User: How does this starting nanobody sit on its target, a DUF4468 domain-containing protein from Candidatus Parvarchaeota?

Target: MEIIPMGNTTVQYEGVIDDQKFYNFLRNLFISAGYSVKETNYIQFSGANYVIKWLAMKVIDDYMAYRITVNLDYRHLEEVMAVKEGKQVKTKKGTVQVQLVSDIMVDYLNKWTKGVSKLVRPIYDKMNEEVLSQRKTAFESDVESIKNSIQANFNQ

Starting nanobody: QVQLQESGGGLVQAGGSLRLSCAASGSIYKILYRGWYRQAPGKQRELLASITLDGTIKYADSVKDRFTISRDNAKNTVYLQINSLKPEDTAVYYCNSLILLRPGPLREYWGQGTQVTVSS

The two are predicted to dock like this:
Amino acid sequence: MEIIPMGNTTVQYEGVIDDQKFYNFLRNLFISAGYSVKETNYIQFSGANYVIKWLAMKVIDDYMAYRITVNLDYRHLEEVMAVKEGKQVKTKKGTVQVQLVSDIMVDYLNKWTKGVSKLVRPIYDKMNEEVLSQRKTAFESDVESIKNSIQANFNQ
Amino acid sequence: QVQLQESGGGLVQAGGSLRLSCAASGSIYKILYRGWYRQAPGKQRELLASITLDGTIKYADSVKDRFTISRDNAKNTVYLQINSLKPEDTAVYYCNSLILLRPGPLREYWGQGTQVTVSS
């Protein structure tokens, strides 16, 4: 298995945060974009700081897939009291940062030997330059659309 | 749909020769890789010889003096000439190919295999 690095981008928000609601929004956003999502890590550093890591995968063919590694990082979360519809409601405020690391995966199933994969890869790339360019562009568009949707969610 | 069909196996006495063939049929844009493998009972499948679209040929050390890979691109057929056969060469021989059906999708295909049996 080999990777083609594509990008690393981050979206950040500071304010009132419903961390469970945002988690569900983000998961559904990836699923609606055609990605399968798996949470790989949950790391609590303190009561106010934790990170959730995901792998999001979109299969292209038997040889290539798109991978987005998602780091959902909460910092300085504190409970605050707000008045909503005449009642006191517990909510949270702090910072959330979503890092998206995008890679194209080659032989993502590890079913080919390294020798065979290395022999074929240059020939495949040469013959499929336009298709590979289209795949890179489509993946960049996926990431940009996801990033924009996260930003839009934060601006609500 | 693509299929690979091996032929040319059989029973042969030690010191003999066989020519194995693998024809690829179906709607094919390009074949990027053709490989010959074998698997003896109780052993792992091993790569014997390969040829890529650009004509690069590789052999396993165990067979490079006795086996020759060749191809006929017009027939989408790859061949394995196997000479000076030994009882240890007894196995099922498989054809493997990496094929583009159209620009973009790369798919892996295996034949069902052909038996080579070498008697002493």

Expert: All structures and binding effects here are computed predictions, not experimental findings. Numbering runs sequentially along each chain, without an antibody scheme.

The binder's CDR1 and CDR2 rest on a largely hydrophobic helical surface comprising target Val116, Leu119, Val120, Ile123, Tyr124 and Met127. CDR3 reaches target Trp112 and the area around Asp61 and Tyr63, while binder Glu108 forms a salt bridge with target Lys111.

User: What do Leu32Val, Pro103Thr and Arg107Gly do together? Binder Leu32 lies against target Tyr124, Pro103 grazes Asn128 and Val131, and Arg107 brushes Asp62.

Expert: Predicted binding is weaker, and no reliable pose emerges. Valine may be too short to reach Tyr124, but the edits cannot be judged separately. The starting design remains the current lead.

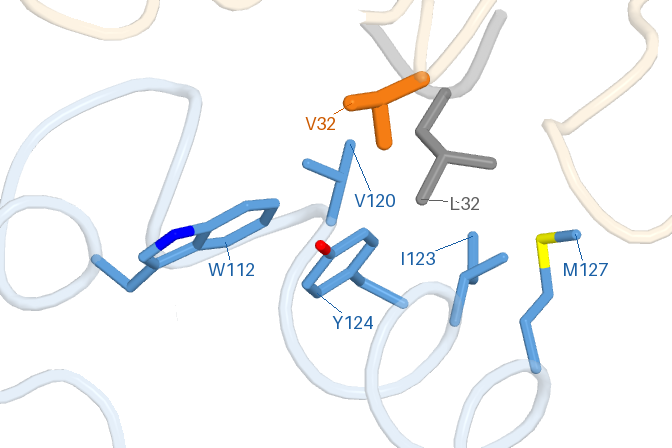
Leu32Val near target Trp112, Val120 and Tyr124, with the old side chain gray, the new one orange and target residues blue. Only one of the repeated predictions is pictured each time, with dashes for its possible hydrogen bonds; the text counts only contacts that most of the models share.

User: What about Gly104Gln? The glycine's backbone hydrogen-bonds to target Tyr124, Asn128 and Arg135.

Expert: The calculation strongly favors it, making this variant the current lead. Glutamine packs against target Asp61, Tyr63 and Tyr124 and hydrogen-bonds to Tyr124, probably supplying an anchor that glycine cannot.

The pose also shifts. Binder Leu98 trades target Trp112 for Val116 and Ser117, the Pro103 backbone bonds to target Tyr124, and binder Thr52 and Lys58 leave target Leu119.

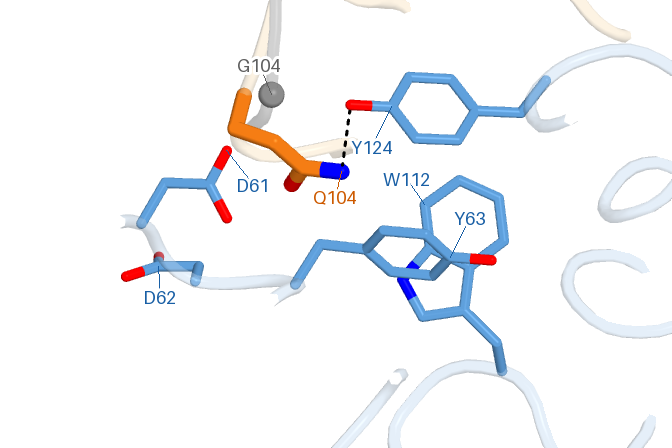
Gly104Gln near target Asp61, Tyr63 and Tyr124, with the old binder laid onto the new pose.

User: How do Tyr29Asp, Asp54Glu and Leu98Phe fare? Binder Tyr29 skims target Met127, Asp54 rests on Ile123, and Leu98 meets Val116 and Ser117.

Expert: Predicted binding is much weaker, with no dependable pose, so the edits are dropped. Extra charge near a hydrophobic surface could be costly, though no single edit can be blamed.

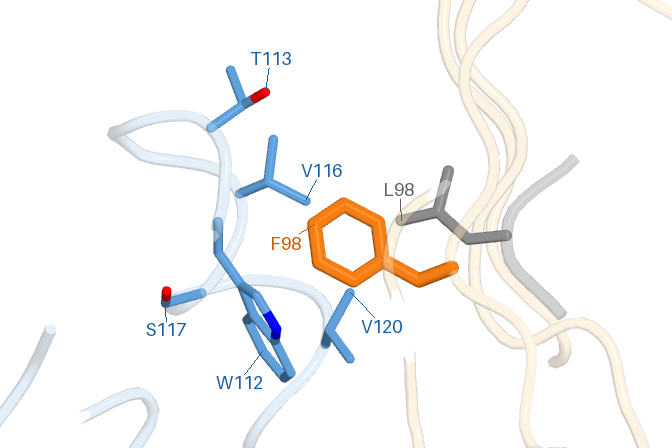
Leu98Phe near target Trp112, Val116, Ser117 and Val120.

User: And Leu106Lys, where the leucine lies against target Trp112?

Expert: This variant is strongly disfavored by the calculation and set aside. Its placement is too uncertain for contacts to explain why, although this version of CDR3 may hold lysine's charge in an unsuitable spot.

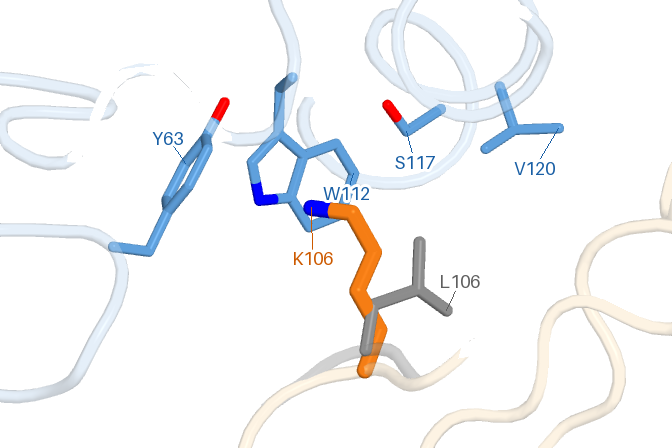
Leu106Lys near target Tyr63, Trp112 and Ser117, with the variant laid onto the earlier design's pose.

User: What happens with Gln104Ser? The glutamine touches target Asp61, Tyr63 and Tyr124, hydrogen-bonding to the last.

Expert: Predicted binding becomes much weaker. Serine makes only a hydrogen bond to target Asp61, apparently too short to replace glutamine's aromatic contacts in this loop. The current lead keeps Gln104.

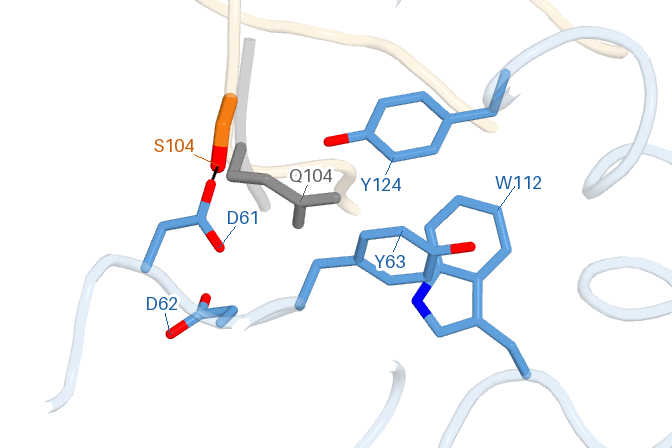
Gln104Ser near target Asp61, Tyr63 and Tyr124.

User: Suppose Gln104Ser comes with Arg102Ser and Pro105Asn. Gln104 has those same partners, Arg102 has no lasting target contact, and Pro105 rests on target Asp62.

Expert: Predicted binding is stronger, and all three edits enter the current lead. Ser104 packs against target Asp61 and Asp62 and hydrogen-bonds to the Asp62 backbone. Ser102 makes no stable contact, and Asn105 only brushes Asp62 and Lys111. Binder Leu32 and Leu100 both gain contact with target Trp112.

Since Gln104Ser alone is disfavored, its neighbors evidently matter. Removing proline's backbone constraint may let the loop resettle, but no variant separates that from Arg102Ser.

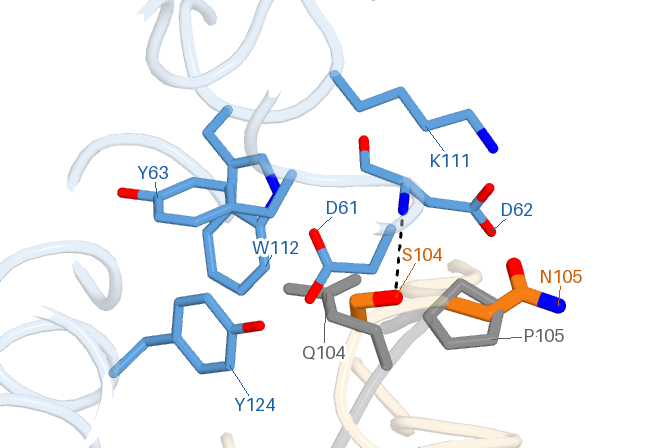
Gln104Ser and Pro105Asn near target Asp61, Asp62 and Lys111.

User: What of Leu32Ile, Leu98Ala and Leu100Tyr? Binder Leu32 now touches target Trp112, Val120 and Tyr124, Leu98 meets Val116 and Ser117, and Leu100 meets Trp112 and Tyr124.

Expert: The calculation disfavors them heavily and finds no trustworthy pose, so the leucines stay. Changing branching, trimming one side chain and enlarging another probably spoils the hydrophobic fit, though each edit's share is unknown.

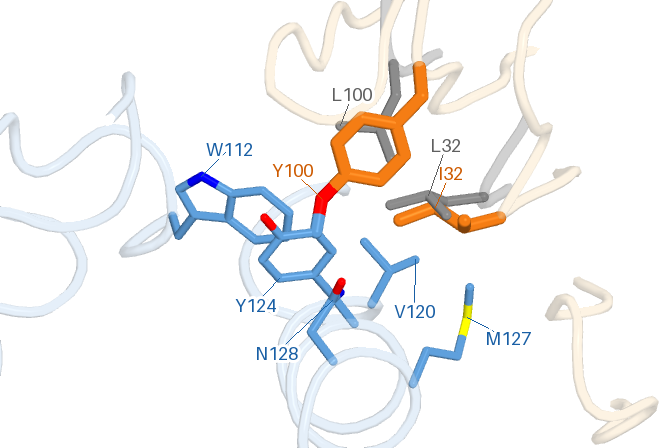
Leu32Ile and Leu100Tyr near target Trp112, Val120 and Tyr124.

User: How does Tyr33Val do? The tyrosine lies on target Val116 and Val120.

Expert: Much weaker binding is predicted, without a settled pose, and Tyr33 stays. Valine is hydrophobic but probably cannot cover these helical side chains as a broad ring does.

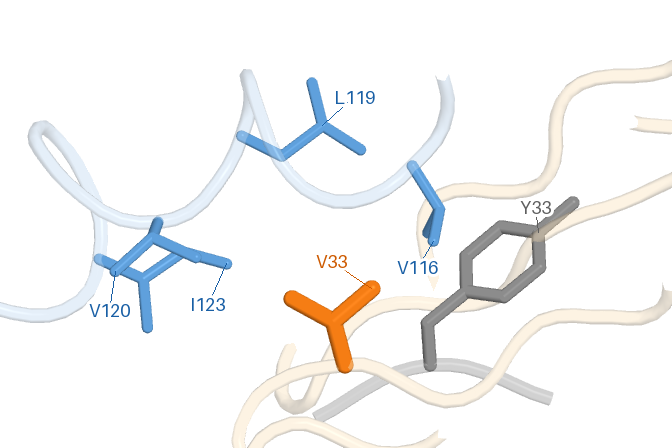
Tyr33Val near target Val116, Leu119, Val120 and Ile123.

User: And Lys30Asn, where the lysine packs against target Met127?

Expert: Predicted binding is about the same. The shorter asparagine only grazes Met127, suggesting that close packing there contributes little. The current lead retains Lys30.

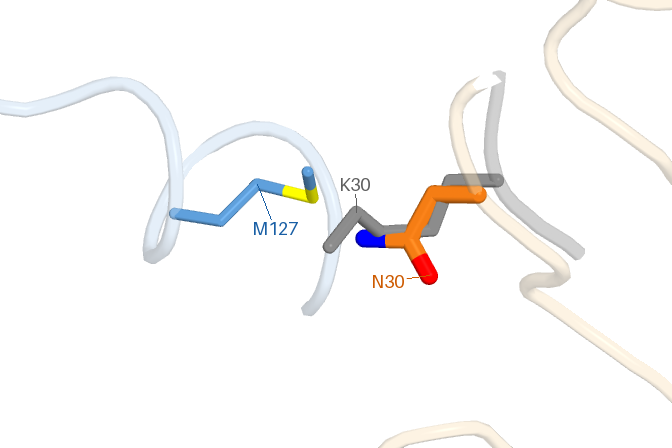
Lys30Asn beside target Met127.

User: What does Pro103Leu do? The proline's backbone hydrogen-bonds to target Tyr124.

Expert: The calculation has no clear preference, so Pro103 remains. Leucine preserves that bond and adds packing on target Val131, which seemingly brings little net benefit.

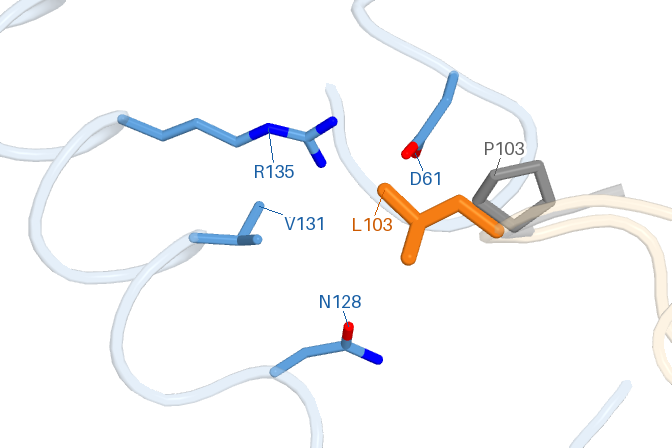
Pro103Leu near target Asn128, Val131 and Arg135.

User: How about Leu106Gly, removing the side chain that rests on target Trp112?

Expert: Predicted binding hardly changes, and the edit is not kept. Glycine has no persistent target contact, but binder Leu98 now reaches Trp112, perhaps compensating.

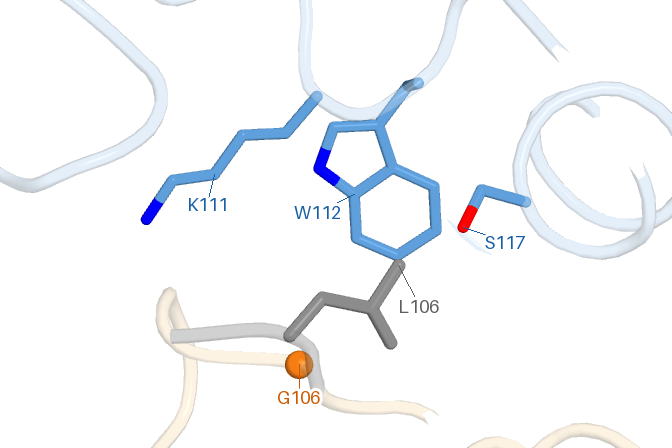
Leu106Gly near target Lys111, Trp112 and Ser117.

User: What about Leu98Phe alone? The leucine contacts target Val116 and Ser117.

Expert: It is neither favored nor disfavored, and Leu98 stays. Phenylalanine keeps the Val116 contact, while binder Leu106 picks up Ser117. There appears to be room for a larger hydrophobic group, at least in the current lead.

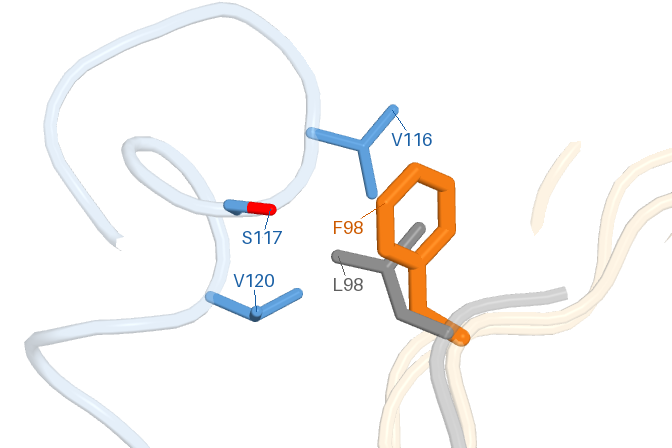
Leu98Phe near target Val116, Ser117 and Val120.

User: And Tyr33Ile, replacing the ring that sits on target Val116 and Val120?

Expert: Predicted binding is far weaker, with no credible pose, so the edit is discarded. As with valine, hydrophobicity alone seems insufficient. Tyrosine's reach or flat shape probably matters.

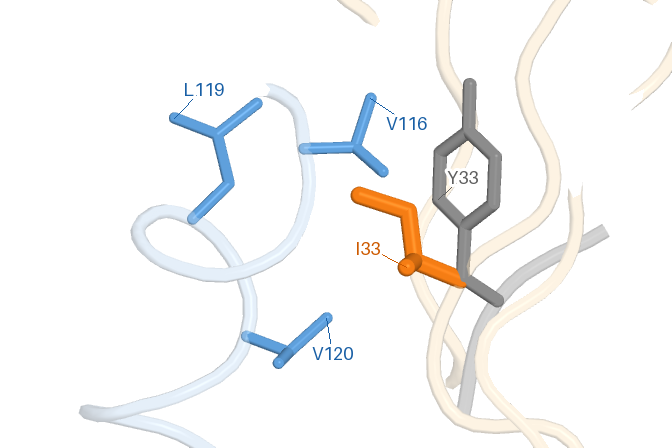
Tyr33Ile near target Val116, Leu119 and Val120.

User: What follows from Pro103Ala, given the proline's backbone bond to target Tyr124?

Expert: Predicted binding is essentially unchanged, and the current lead stands. Alanine keeps the bond too. Proline, leucine and alanine all fare alike, plausibly because this interaction belongs to the backbone.

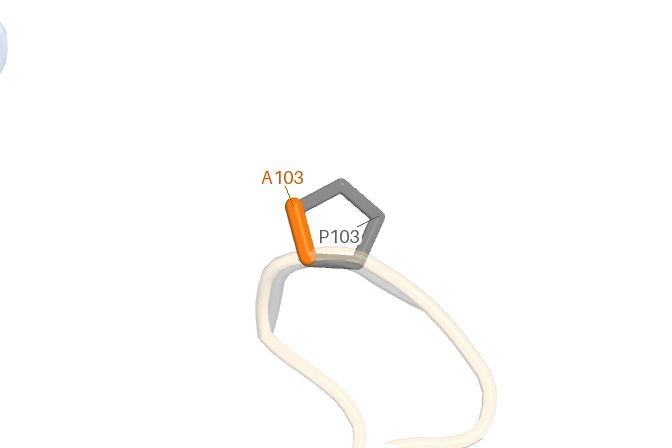
Pro103Ala, with no target residue close enough to be drawn.

User: How do Tyr33Glu, Asp54Glu and Leu98Pro fare? Binder Tyr33 covers target Val116 and Val120, Asp54 touches Ile123, and Leu98 meets Val116 and Ser117.

Expert: They are strongly disfavored by the calculation, yield no reliable pose and are dropped. Losing Tyr33 may suffice, given its other replacements. Glutamate also suits a hydrophobic patch poorly, and proline could distort the base of CDR3, but these effects are not separable.

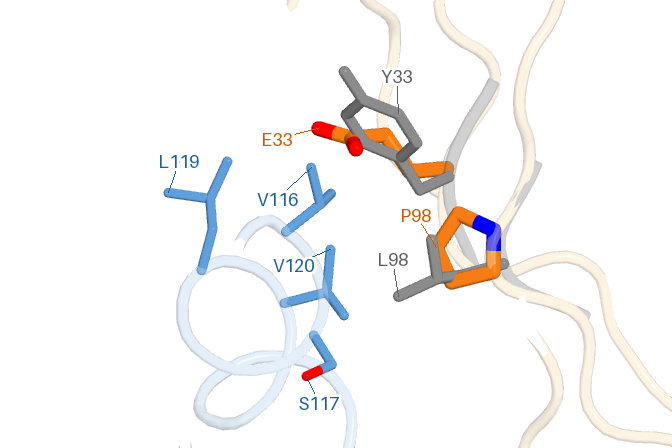
Tyr33Glu and Leu98Pro near target Val116, Ser117 and Val120, with the variant laid onto the earlier design's pose.

User: What does Leu106Lys do in the current lead, where the leucine still rests on target Trp112?

Expert: Here predicted binding is stronger, and the edit is kept. Lysine packs against target Lys111, Trp112 and Ser117 and hydrogen-bonds to Ser117 and the Lys111 backbone. Binder Leu53 gains target Met127, while Leu100 loses Trp112.

Lysine's hydrocarbon stem can stand in for leucine while its amino group finds polar partners. The same edit is strongly disfavored before the changes at binder positions 102, 104 and 105, so those probably enable this fit.

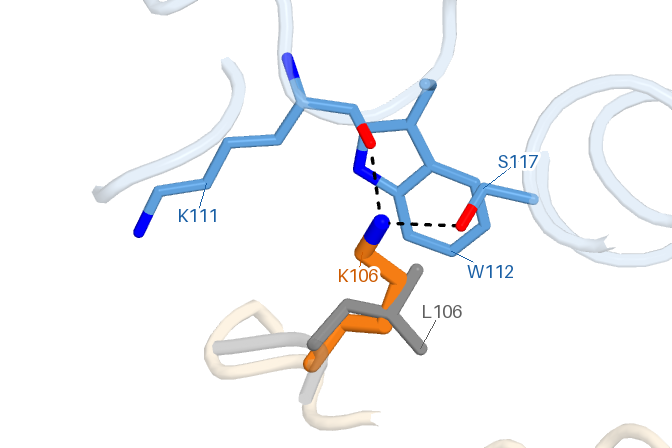
Leu106Lys near target Lys111, Trp112 and Ser117.

User: Which design comes out best overall?

Expert: That last variant, which differs from the start by Arg102Ser, Gly104Ser, Pro105Asn and Leu106Lys, all in CDR3. Its predicted binding is much stronger than the starting design's, and its interface is modelled with confidence.

Final nanobody: QVQLQESGGGLVQAGGSLRLSCAASGSIYKILYRGWYRQAPGKQRELLASITLDGTIKYADSVKDRFTISRDNAKNTVYLQINSLKPEDTAVYYCNSLILLSPSNKREYWGQGTQVTVSS

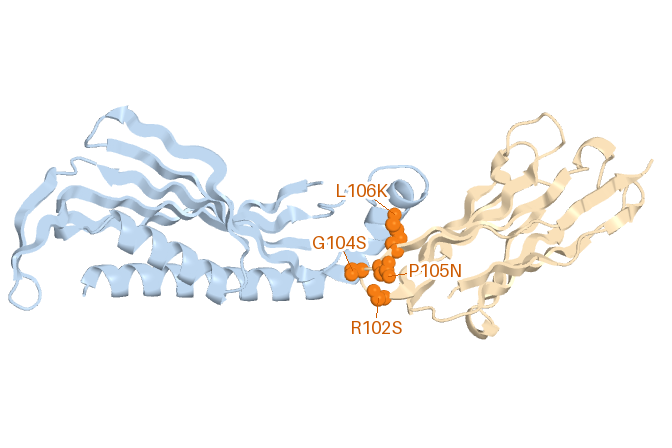
The final complex, with the target pale blue, the binder pale orange and side chains that differ from the start shown as orange spheres.

User: So what does this target want from a binder?

Expert: The predictions favor hydrophobic coverage of its helical surface. Binder Tyr33 on target Val116 and Val120 is the clearest requirement. Around it, binder Leu32 meets target Trp112 and Val120, Leu100 meets Tyr124, and position 98 accepts leucine or phenylalanine against Val116. Binder Thr52, Leu53 and Asp54 cover target Ile123, though none is varied alone.

At the neighboring loops, the predictions favor well-placed hydrogen bonds: binder Ser104 to the backbone of target Asp62, and binder Lys106 to target Ser117 and the Lys111 backbone. Binder position 103 bonds to target Tyr124 through its backbone and tolerates different side chains, while position 30 accepts lysine or asparagine. Binder Arg107 remains near the like charge of target Lys111, a possible liability.

The predictions argue against replacing Tyr33 with smaller aliphatic residues or reshaping the leucines all at once. They also warn against transplanting Ser104 or Lys106 alone, since both are favored only alongside Ser102 and Asn105.